Engineer: The target is a RelE/ParE family toxin of a type II toxin-antitoxin system from Erysipelothrix aquatica, possibly just one domain of it: MEIKYINEEEFYKEISKLNKKLFAKVIRTLETVEGDGLEYVDTKHVDGEIYEIRIRHANDAYRVLFKYDEKARDVIVVSHGFAKKTQRTPEKEKQKARRRFE

The starting binder is a nanobody, numbered sequentially along its chain: QVQLQESGGGLVQPGGSLRLSCAASGSISKIILMGWYRQTPGNQRELVATIVIAGRKAYADSLKGRFTISRENAENTVYLQMNSLKPEDTAIYYCKYRILLSRYYSAGYWGQGTQVTVSS

Backbone model:
């Protein structure tokens, strides 16, 4: 599966701020998506065209917001990720993704 | 338009060391990620180590600190220092670069692989 990013440089700079174990898990999860697709990672529909990849290590949670490409079924477009403090995806993160996908 | 050249593989005794290198050449704008993977017969490639654009490193847990990834700042080159080598480290080692091609898109490039054999 191909992963495209609205801002890939920003994404990787931001995940570099995570703790060691969570950072490594985000890296491995994205590699799994590229190599094996979404079937082997924890995903959830969030709202409209927005989906999330859910990544956990111990008590830490990270979410990566994405949409499917409009023309290619084996392509996803990542908006951004964020550290999750609650079970629901915050409305501000959904709105950010909507703006980036416009 | 990007070419990767790996070197440093070979035969080594248990407990020995090797240093792998991977130089990238061609049309290189910005490197998002550089990494090393390994593959044994009948298995999928596994991540060994990676450096991302901000300089942060990640390692497979199974290495237990025996391997160190590094980069040369002025050269598009990534290294893997492998110490205390064990027979289970025997594999083909591949380097991978992820390079930004445009404002929003990147591509992954793979080396041809270099054999590392740890045997008495």
């Amino acid at each position: 599966m191909e992963i495209k990013y609205i801002n890939e440089e920003e994404f990787y700079k931001e995940i570099s701020k995570l703790n060691k174990k969570l950072f490594a898990k985000v890296i491995r999860t994205l590699e799994t998506v590229e190599g094996d697709g979404l079937e082997y990672v924890d995903t959830k529909h969030v709202d409209g065209e927005i989906y999330e990849i859910r990544i956990r290590h111990a008590n830490d949670a990270y979410r990566v917001l994405f949409k499917y490409d409009e023309k290619a079924r084996d392509v996803i477009v990542v908006s951004h990720g964020f550290a999750k403090k609650t079970q629901r995806t915050p409305e501000k993160e959904k709105q950010k993704a909507r703006r980036r996908f416009e | 338009q990007v070419q990767l050249q790996e070197s440093g593989g070979g035969l080594v005794q248990p407990g020995g060391s090797l240093r792998l290198s991977c130089a990238a050449s061609g049309s290189i704008s910005k490197i998002i990620l550089m990494g090393w993977y390994r593959q044994t017969p009948g298995n999928q490639r596994e991540l060994v180590a990676t450096i991302v654009i901000a300089g942060r490193k990640a390692y497979a847990d199974s290495l237990k600190g025996r391997f160190t990834i590094s980069r040369e700042n002025a050269e598009n080159t990534v290294y893997l220092q492998m110490n205390s080598l064990k027979p289970e480290d025997t594999a083909i080692y591949y380097c991978k670069y992820r390079i930004l091609l445009s404002r929003y898109y990147s591509a992954g490039y793979w080396g041809q692989g270099t054999q590392v054999t740890v045997s008495s």

How does it sit?

Analyst: All structures and binding outcomes here are computer predictions, not measurements. The nanobody covers a mostly helical face. From CDR1, Lys30 pairs with target Glu9, and Ile32 rests on target Glu8, Glu9 and Tyr12. CDR2 gathers around target Phe23, with binder Arg56 hydrogen bonding to the backbone of target Ser16 and Leu18. In CDR3, Lys96 forms salt bridges with target Glu31 and Glu34, and Arg98 with target Glu8 and Glu34. Framework Tyr37 hydrogen bonds to target Glu31.

Engineer: I'll compare each variant with the best design so far, the parent sequence. What does Ile32Val do in CDR1?

Analyst: Predicted affinity increases. Valine, one carbon smaller, keeps target Glu8 and Tyr12 but lets go of Glu9. Binder Leu33 now meets target Tyr12, and binder Tyr105 hydrogen bonds to target Glu2, so the smaller residue may let the loops settle better. Val32 joins the parent sequence.

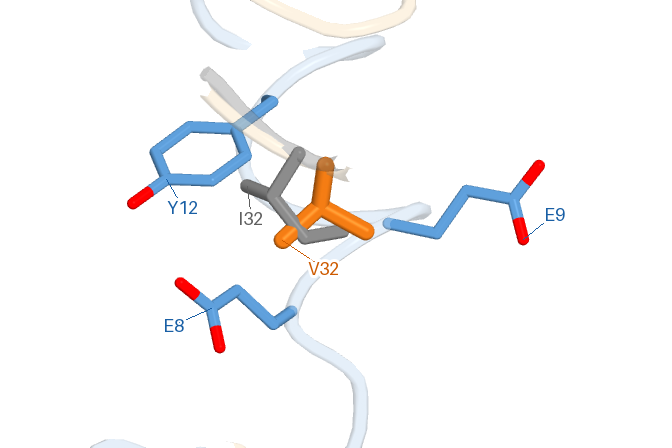
Ile32Val beside target Glu8, Glu9 and Tyr12, with the old side chain gray, the new one orange and target residues blue. Only one of the repeated predictions is pictured each time, with dashes for its possible hydrogen bonds; the description keeps to bonds found in a majority of the models.

Engineer: What about Val32Leu, Arg56Ile and Gly108Ala, one in each CDR?

Analyst: That is a large predicted loss. Leu32 regains target Glu9, but Ile56 loses arginine's backbone hydrogen bonds and its contact with target Phe23. Binder Lys96 also gives up target Glu34. Position 108 has no steady contact either way. I suspect position 56, though this variant cannot isolate it.

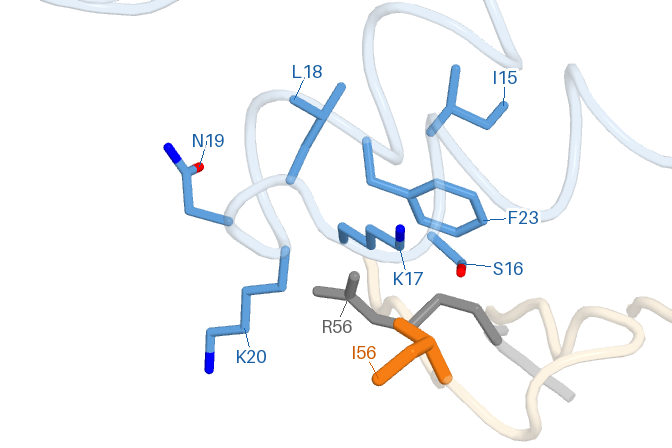
Arg56Ile among target Ser16, Leu18 and Phe23.

Engineer: And Leu33Thr, in CDR1?

Analyst: The modelled interaction gets weaker. Threonine still touches target Tyr12, but binder Leu47 loses target Arg28, and binder Arg98 loses its hydrogen bond to the backbone of target Ile3. A short, polar side chain may cover the tyrosine ring less well than leucine.

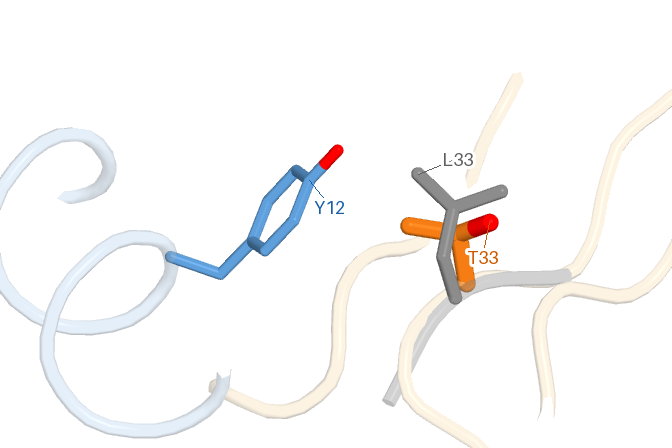
Leu33Thr next to target Tyr12.

Engineer: Suppose Leu33Met comes with Val52Phe and Arg56Gln in CDR2.

Analyst: Predicted affinity decreases sharply, and the variant has no reliable placement on the target. In the parent sequence, Val52 nestles against target Tyr12 and Phe23, so a third ring might crowd them. That is only a guess, since Leu33 and Arg56 change too.

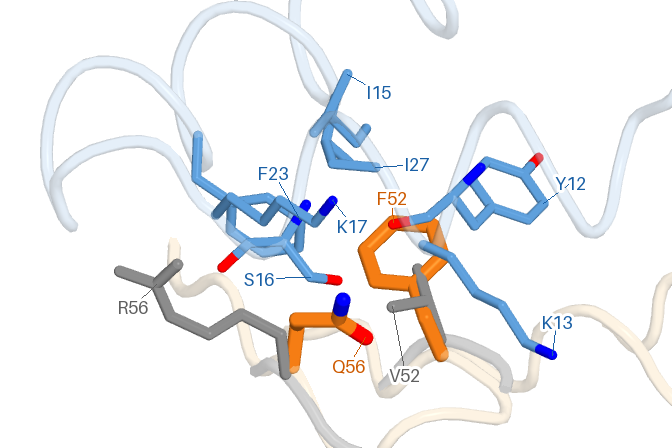
Arg56Gln and Val52Phe overlaid on the earlier design's pose, near target Tyr12, Ser16 and Phe23.

Engineer: What does Arg56Ile do alone?

Analyst: It makes a much poorer predicted binder. Isoleucine still lies against target Ser16 and Phe23, but a hydrocarbon side chain cannot hydrogen bond to the backbone of Ser16 and Leu18. Binder Ala54 also loses target Lys13. This replacement suffices for a large predicted loss, suggesting that packing alone is inadequate here.

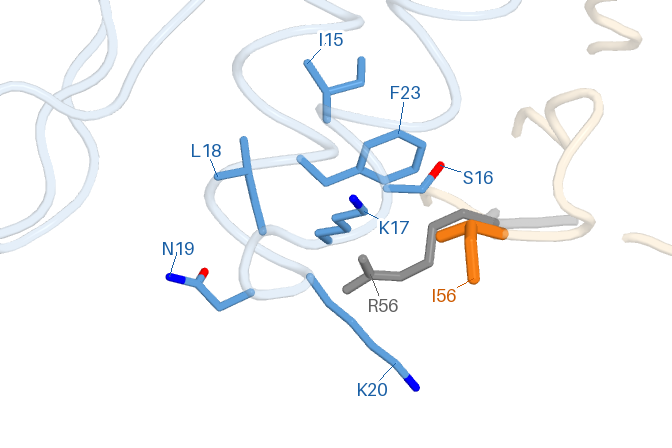
Arg56Ile with target Ser16, Leu18 and Phe23.

Engineer: How does Ala54Thr fare in CDR2?

Analyst: It brings a predicted gain. Alanine touches only target Lys13. Threonine keeps that contact, reaches target Ser16 and hydrogen bonds to it. A small side chain with a hydroxyl seems well matched to this polar patch. The parent sequence now carries Val32 and Thr54.

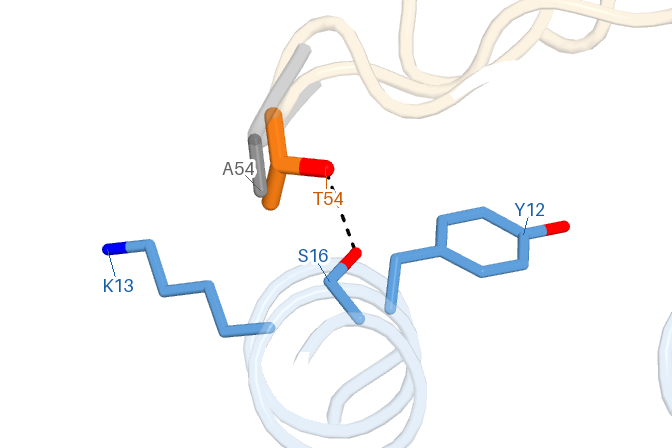
Ala54Thr beside target Tyr12, Lys13 and Ser16.

Engineer: Take Leu33Ile with Arg56Glu and Ala58Ile in CDR2.

Analyst: The modelled interaction gets far weaker. Ile33 keeps target Tyr12, and Ile58 touches the same target residues as alanine: Phe23, Ala24 and Ile27. Glu56 retains only target Phe23. Its carboxylate cannot donate hydrogen bonds to backbone carbonyls, a plausible cause, although binder Val52 also comes away from target Tyr12.

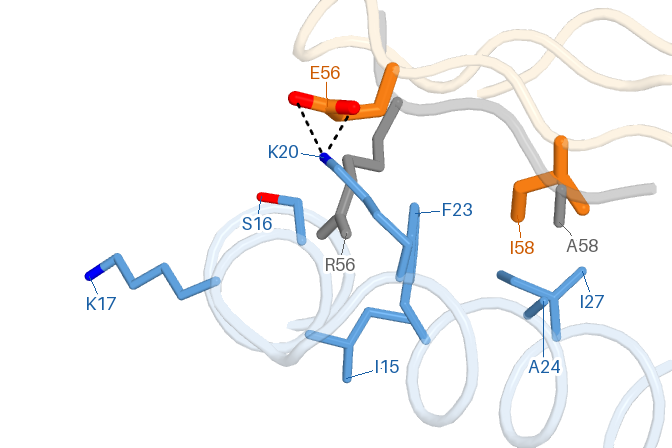
Arg56Glu and Ala58Ile near target Ser16, Phe23, Ala24 and Ile27.

Engineer: What happens with Leu33Asn?

Analyst: This variant is a poorer predicted binder. Asparagine keeps the contact with target Tyr12 and even adds a hydrogen bond to it. However, binder Leu47 and Tyr59 lose target Arg28, and binder Thr50 loses target Ile27. As with threonine, a short polar group may not make up for leucine's nonpolar surface.

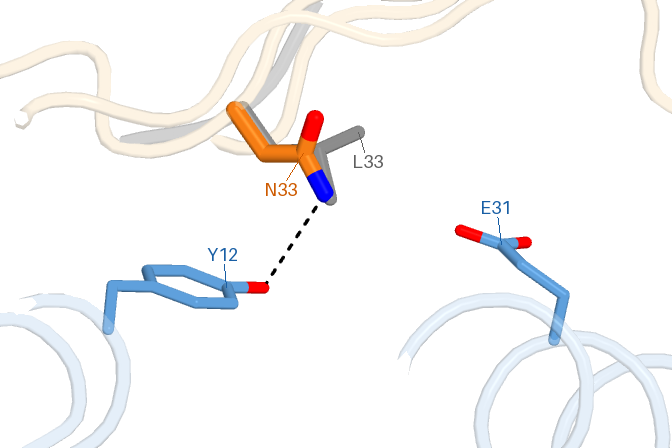
Leu33Asn with target Tyr12 and Glu31.

Engineer: And Leu33Arg?

Analyst: Predicted affinity is essentially unchanged. Arginine stays on target Tyr12, extends to Ile27 and forms a salt bridge with Glu31. The same contacts with target Arg28 and Ile27 disappear as with asparagine, so the longer reach may just offset them. The parent sequence keeps Leu33.

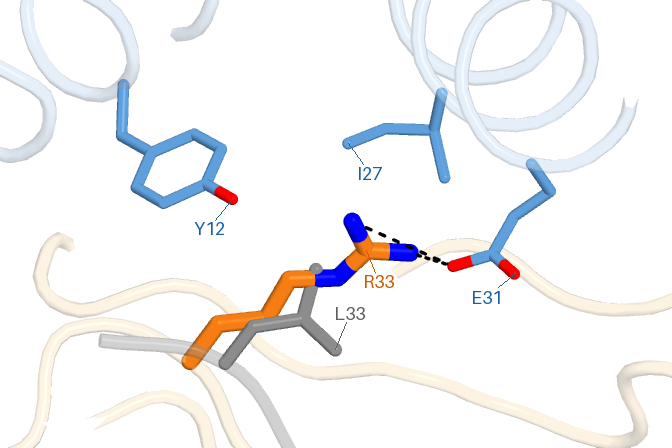
Leu33Arg among target Tyr12, Ile27 and Glu31.

Engineer: How about Leu33Met, Ala58Leu and, in CDR3, Ser106Asn?

Analyst: Together they give a predicted loss. Met33 keeps target Tyr12, while Leu58, despite its size, loses target Ile27. Asn106 trades serine's hydrogen bond with target Glu8 for one to the backbone of target Tyr5, and rests against both residues. Other contacts come and go, leaving no clear explanation.

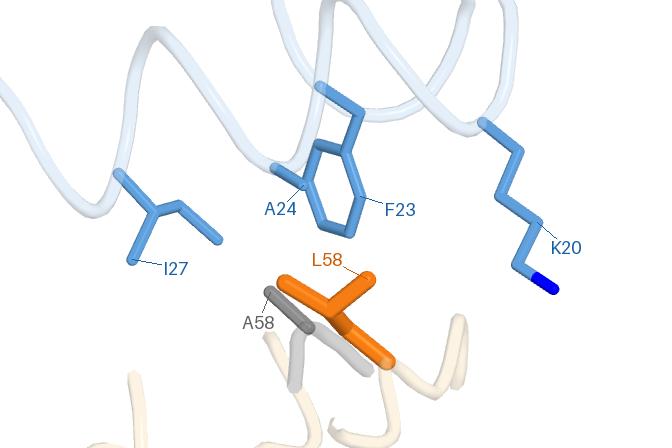
Ala58Leu near target Phe23, Ala24 and Ile27.

Engineer: What if Arg56Ile accompanies Lys96Arg and Ser106Arg in CDR3?

Analyst: Predicted affinity decreases steeply, with no trustworthy pose to inspect. In the parent sequence, all three positions make polar contacts, Lys96 with target Glu31 and Glu34, and Ser106 with target Glu8. Arginines might suit those acids, but Arg56Ile causes a large predicted loss alone, so I cannot judge them separately.

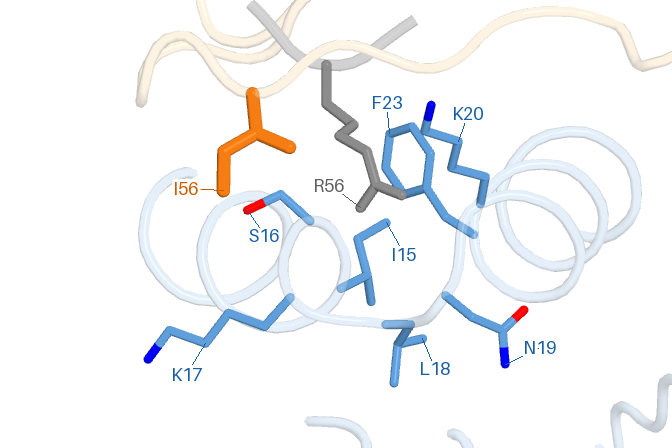
Arg56Ile near target Ser16, Leu18 and Phe23.

Engineer: Consider Val52Gln with Arg98Phe and Tyr105Thr in CDR3.

Analyst: That is a far poorer predicted binder, and its position on the target is uncertain. Phenylalanine cannot reproduce Arg98's salt bridges with target Glu8 and Glu34. Glutamine puts a polar group where Val52 meets two target rings, and threonine is probably too short for Tyr105's contacts with target Glu2 and Lys4. Any of these could contribute.

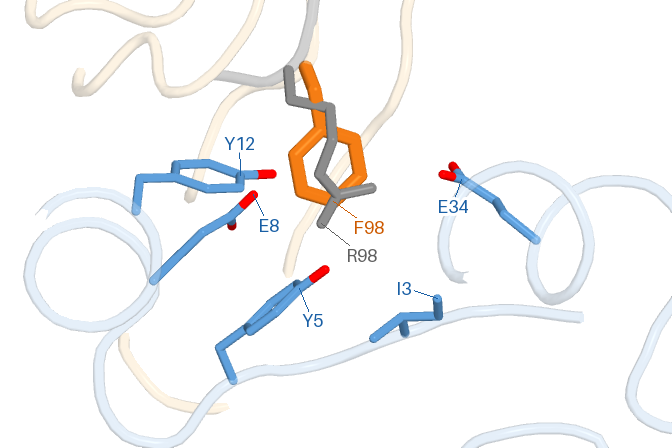
Arg98Phe overlaid on the earlier design's pose, near target Ile3, Glu8 and Glu34.

Engineer: What do Leu33Arg, Arg56Asn and Ser106Thr do together?

Analyst: The modelled interaction gets stronger. Arg33 contacts target Tyr12 and Ile27, hydrogen bonds to the tyrosine and pairs with target Glu31. Asn56 loses the bond to target Leu18 but keeps the one to the Ser16 backbone, still touching Ser16 and Phe23. Its amide can donate a hydrogen bond, which isoleucine and glutamate side chains cannot. Thr106 rests on target Glu8 without serine's hydrogen bond. Leu33Arg alone makes no predicted difference, and the other two are not isolated, so the credit is shared. All three enter the parent sequence.

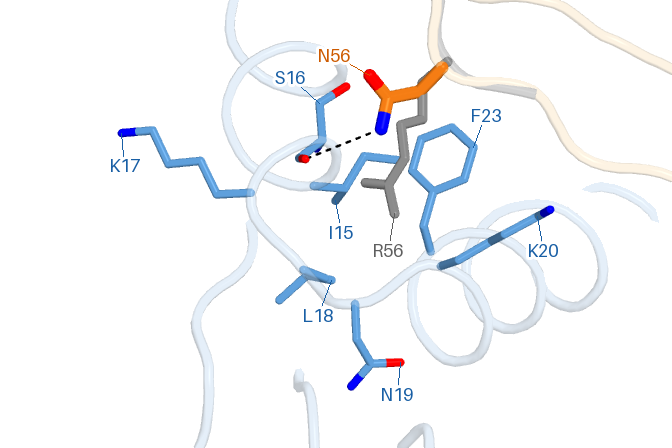
Arg56Asn beside target Ser16, Leu18 and Phe23.

Engineer: And Val32Trp, Arg33Tyr and Asn56Phe?

Analyst: The predicted loss is large, and no dependable pose emerges. Tryptophan may be too bulky for valine's place against target Glu8, Glu9 and Tyr12. Tyr33 cannot form the salt bridge with target Glu31, nor can Phe56's ring hydrogen bond to the target Ser16 backbone. These remain inferences from the parent sequence's structure.

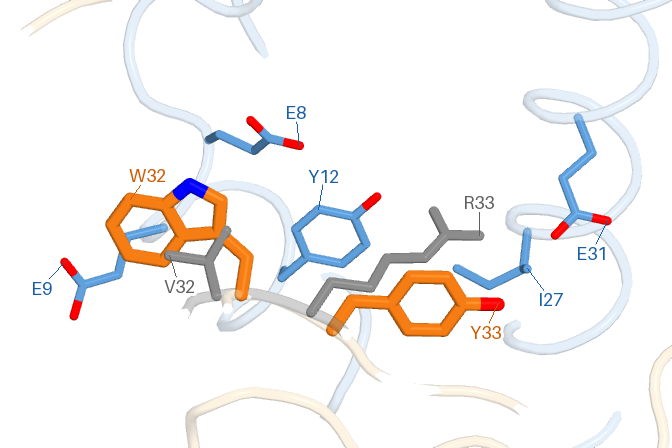
Val32Trp and Arg33Tyr near target Glu8, Glu9, Tyr12, Ile27 and Glu31.

Engineer: What does Lys57Val do in CDR2?

Analyst: The modelled interaction stays about level. Both lysine and valine only graze target Phe23, so this position probably contributes little. Lys57 stays.

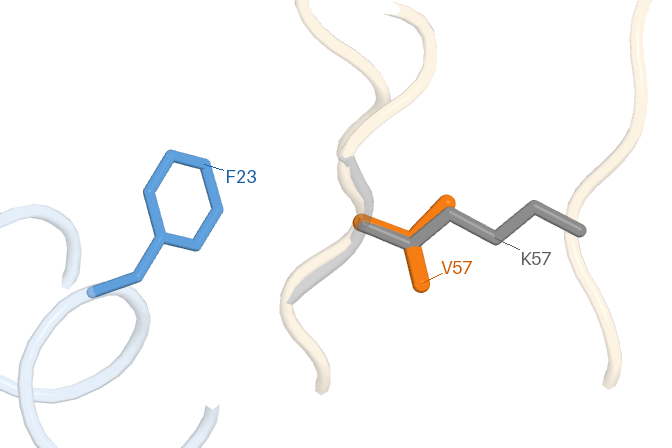
Lys57Val near target Phe23.

Engineer: How about Arg33His, with Thr50Val in CDR2 and Tyr104Phe in CDR3?

Analyst: Predicted affinity holds roughly steady. His33 stays against target Tyr12 but loses the hydrogen bond to it and the contact with Ile27, and its salt bridge with target Glu31 becomes a hydrogen bond. Val50 settles onto target Ile27, which threonine only brushes, perhaps compensating. Either ring at 104 scarcely reaches target Tyr5 and Ile6. The parent sequence is retained.

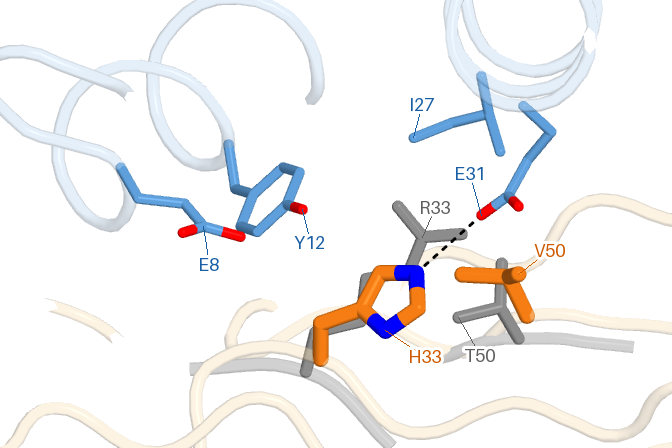
Arg33His and Thr50Val near target Tyr12, Ile27 and Glu31.

Engineer: Which design comes out best overall?

Analyst: The one carrying Ile32Val, Leu33Arg, Ala54Thr, Arg56Asn and Ser106Thr. It is a far better predicted binder than the start, with a confidently modelled interface: QVQLQESGGGLVQPGGSLRLSCAASGSISKIVRMGWYRQTPGNQRELVATIVITGNKAYADSLKGRFTISRENAENTVYLQMNSLKPEDTAIYYCKYRILLSRYYTAGYWGQGTQVTVSS

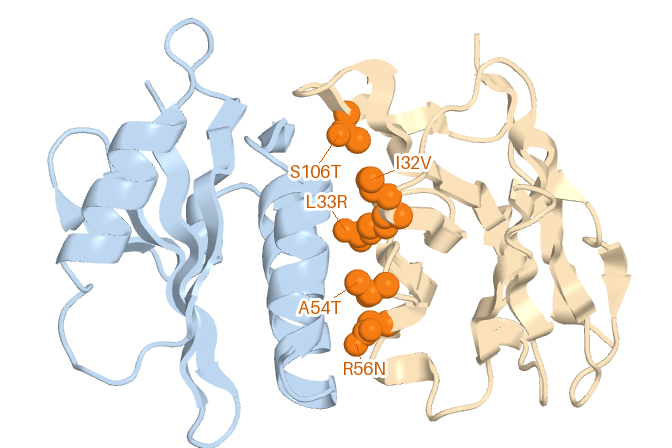
The whole final complex, with the target pale blue, the binder pale orange and side chains that differ from the start as orange spheres.

Engineer: So what does this target want from a binder?

Analyst: The predictions favor compact nonpolar side chains on its helical face: binder Val32 and Val52 against target Tyr12, and Ala58 against target Phe23, Ala24 and Ile27. At target Ser16 they favor hydrogen bonding, from threonine at binder position 54 and a backbone-directed donor, asparagine or arginine, at 56. Position 33 suits leucine, or a side chain that touches target Tyr12 and reaches Glu31, such as arginine or possibly histidine.

The target's acids take complementary partners in the best design: binder Lys30 for Glu9, Arg98 for Glu8, and Arg33 and Tyr37 for Glu31. The framework helps too, with binder Asp61 pairing with target Arg28. Binder position 57 appears tolerant.

The clearest things to avoid are isoleucine at 56 and short polar residues at 33. The predictions also disfavor variants with glutamate, glutamine or phenylalanine at 56, larger residues at 32, 52 or 58, or phenylalanine at 98, but that evidence comes mostly from combined replacements, so each warning is tentative.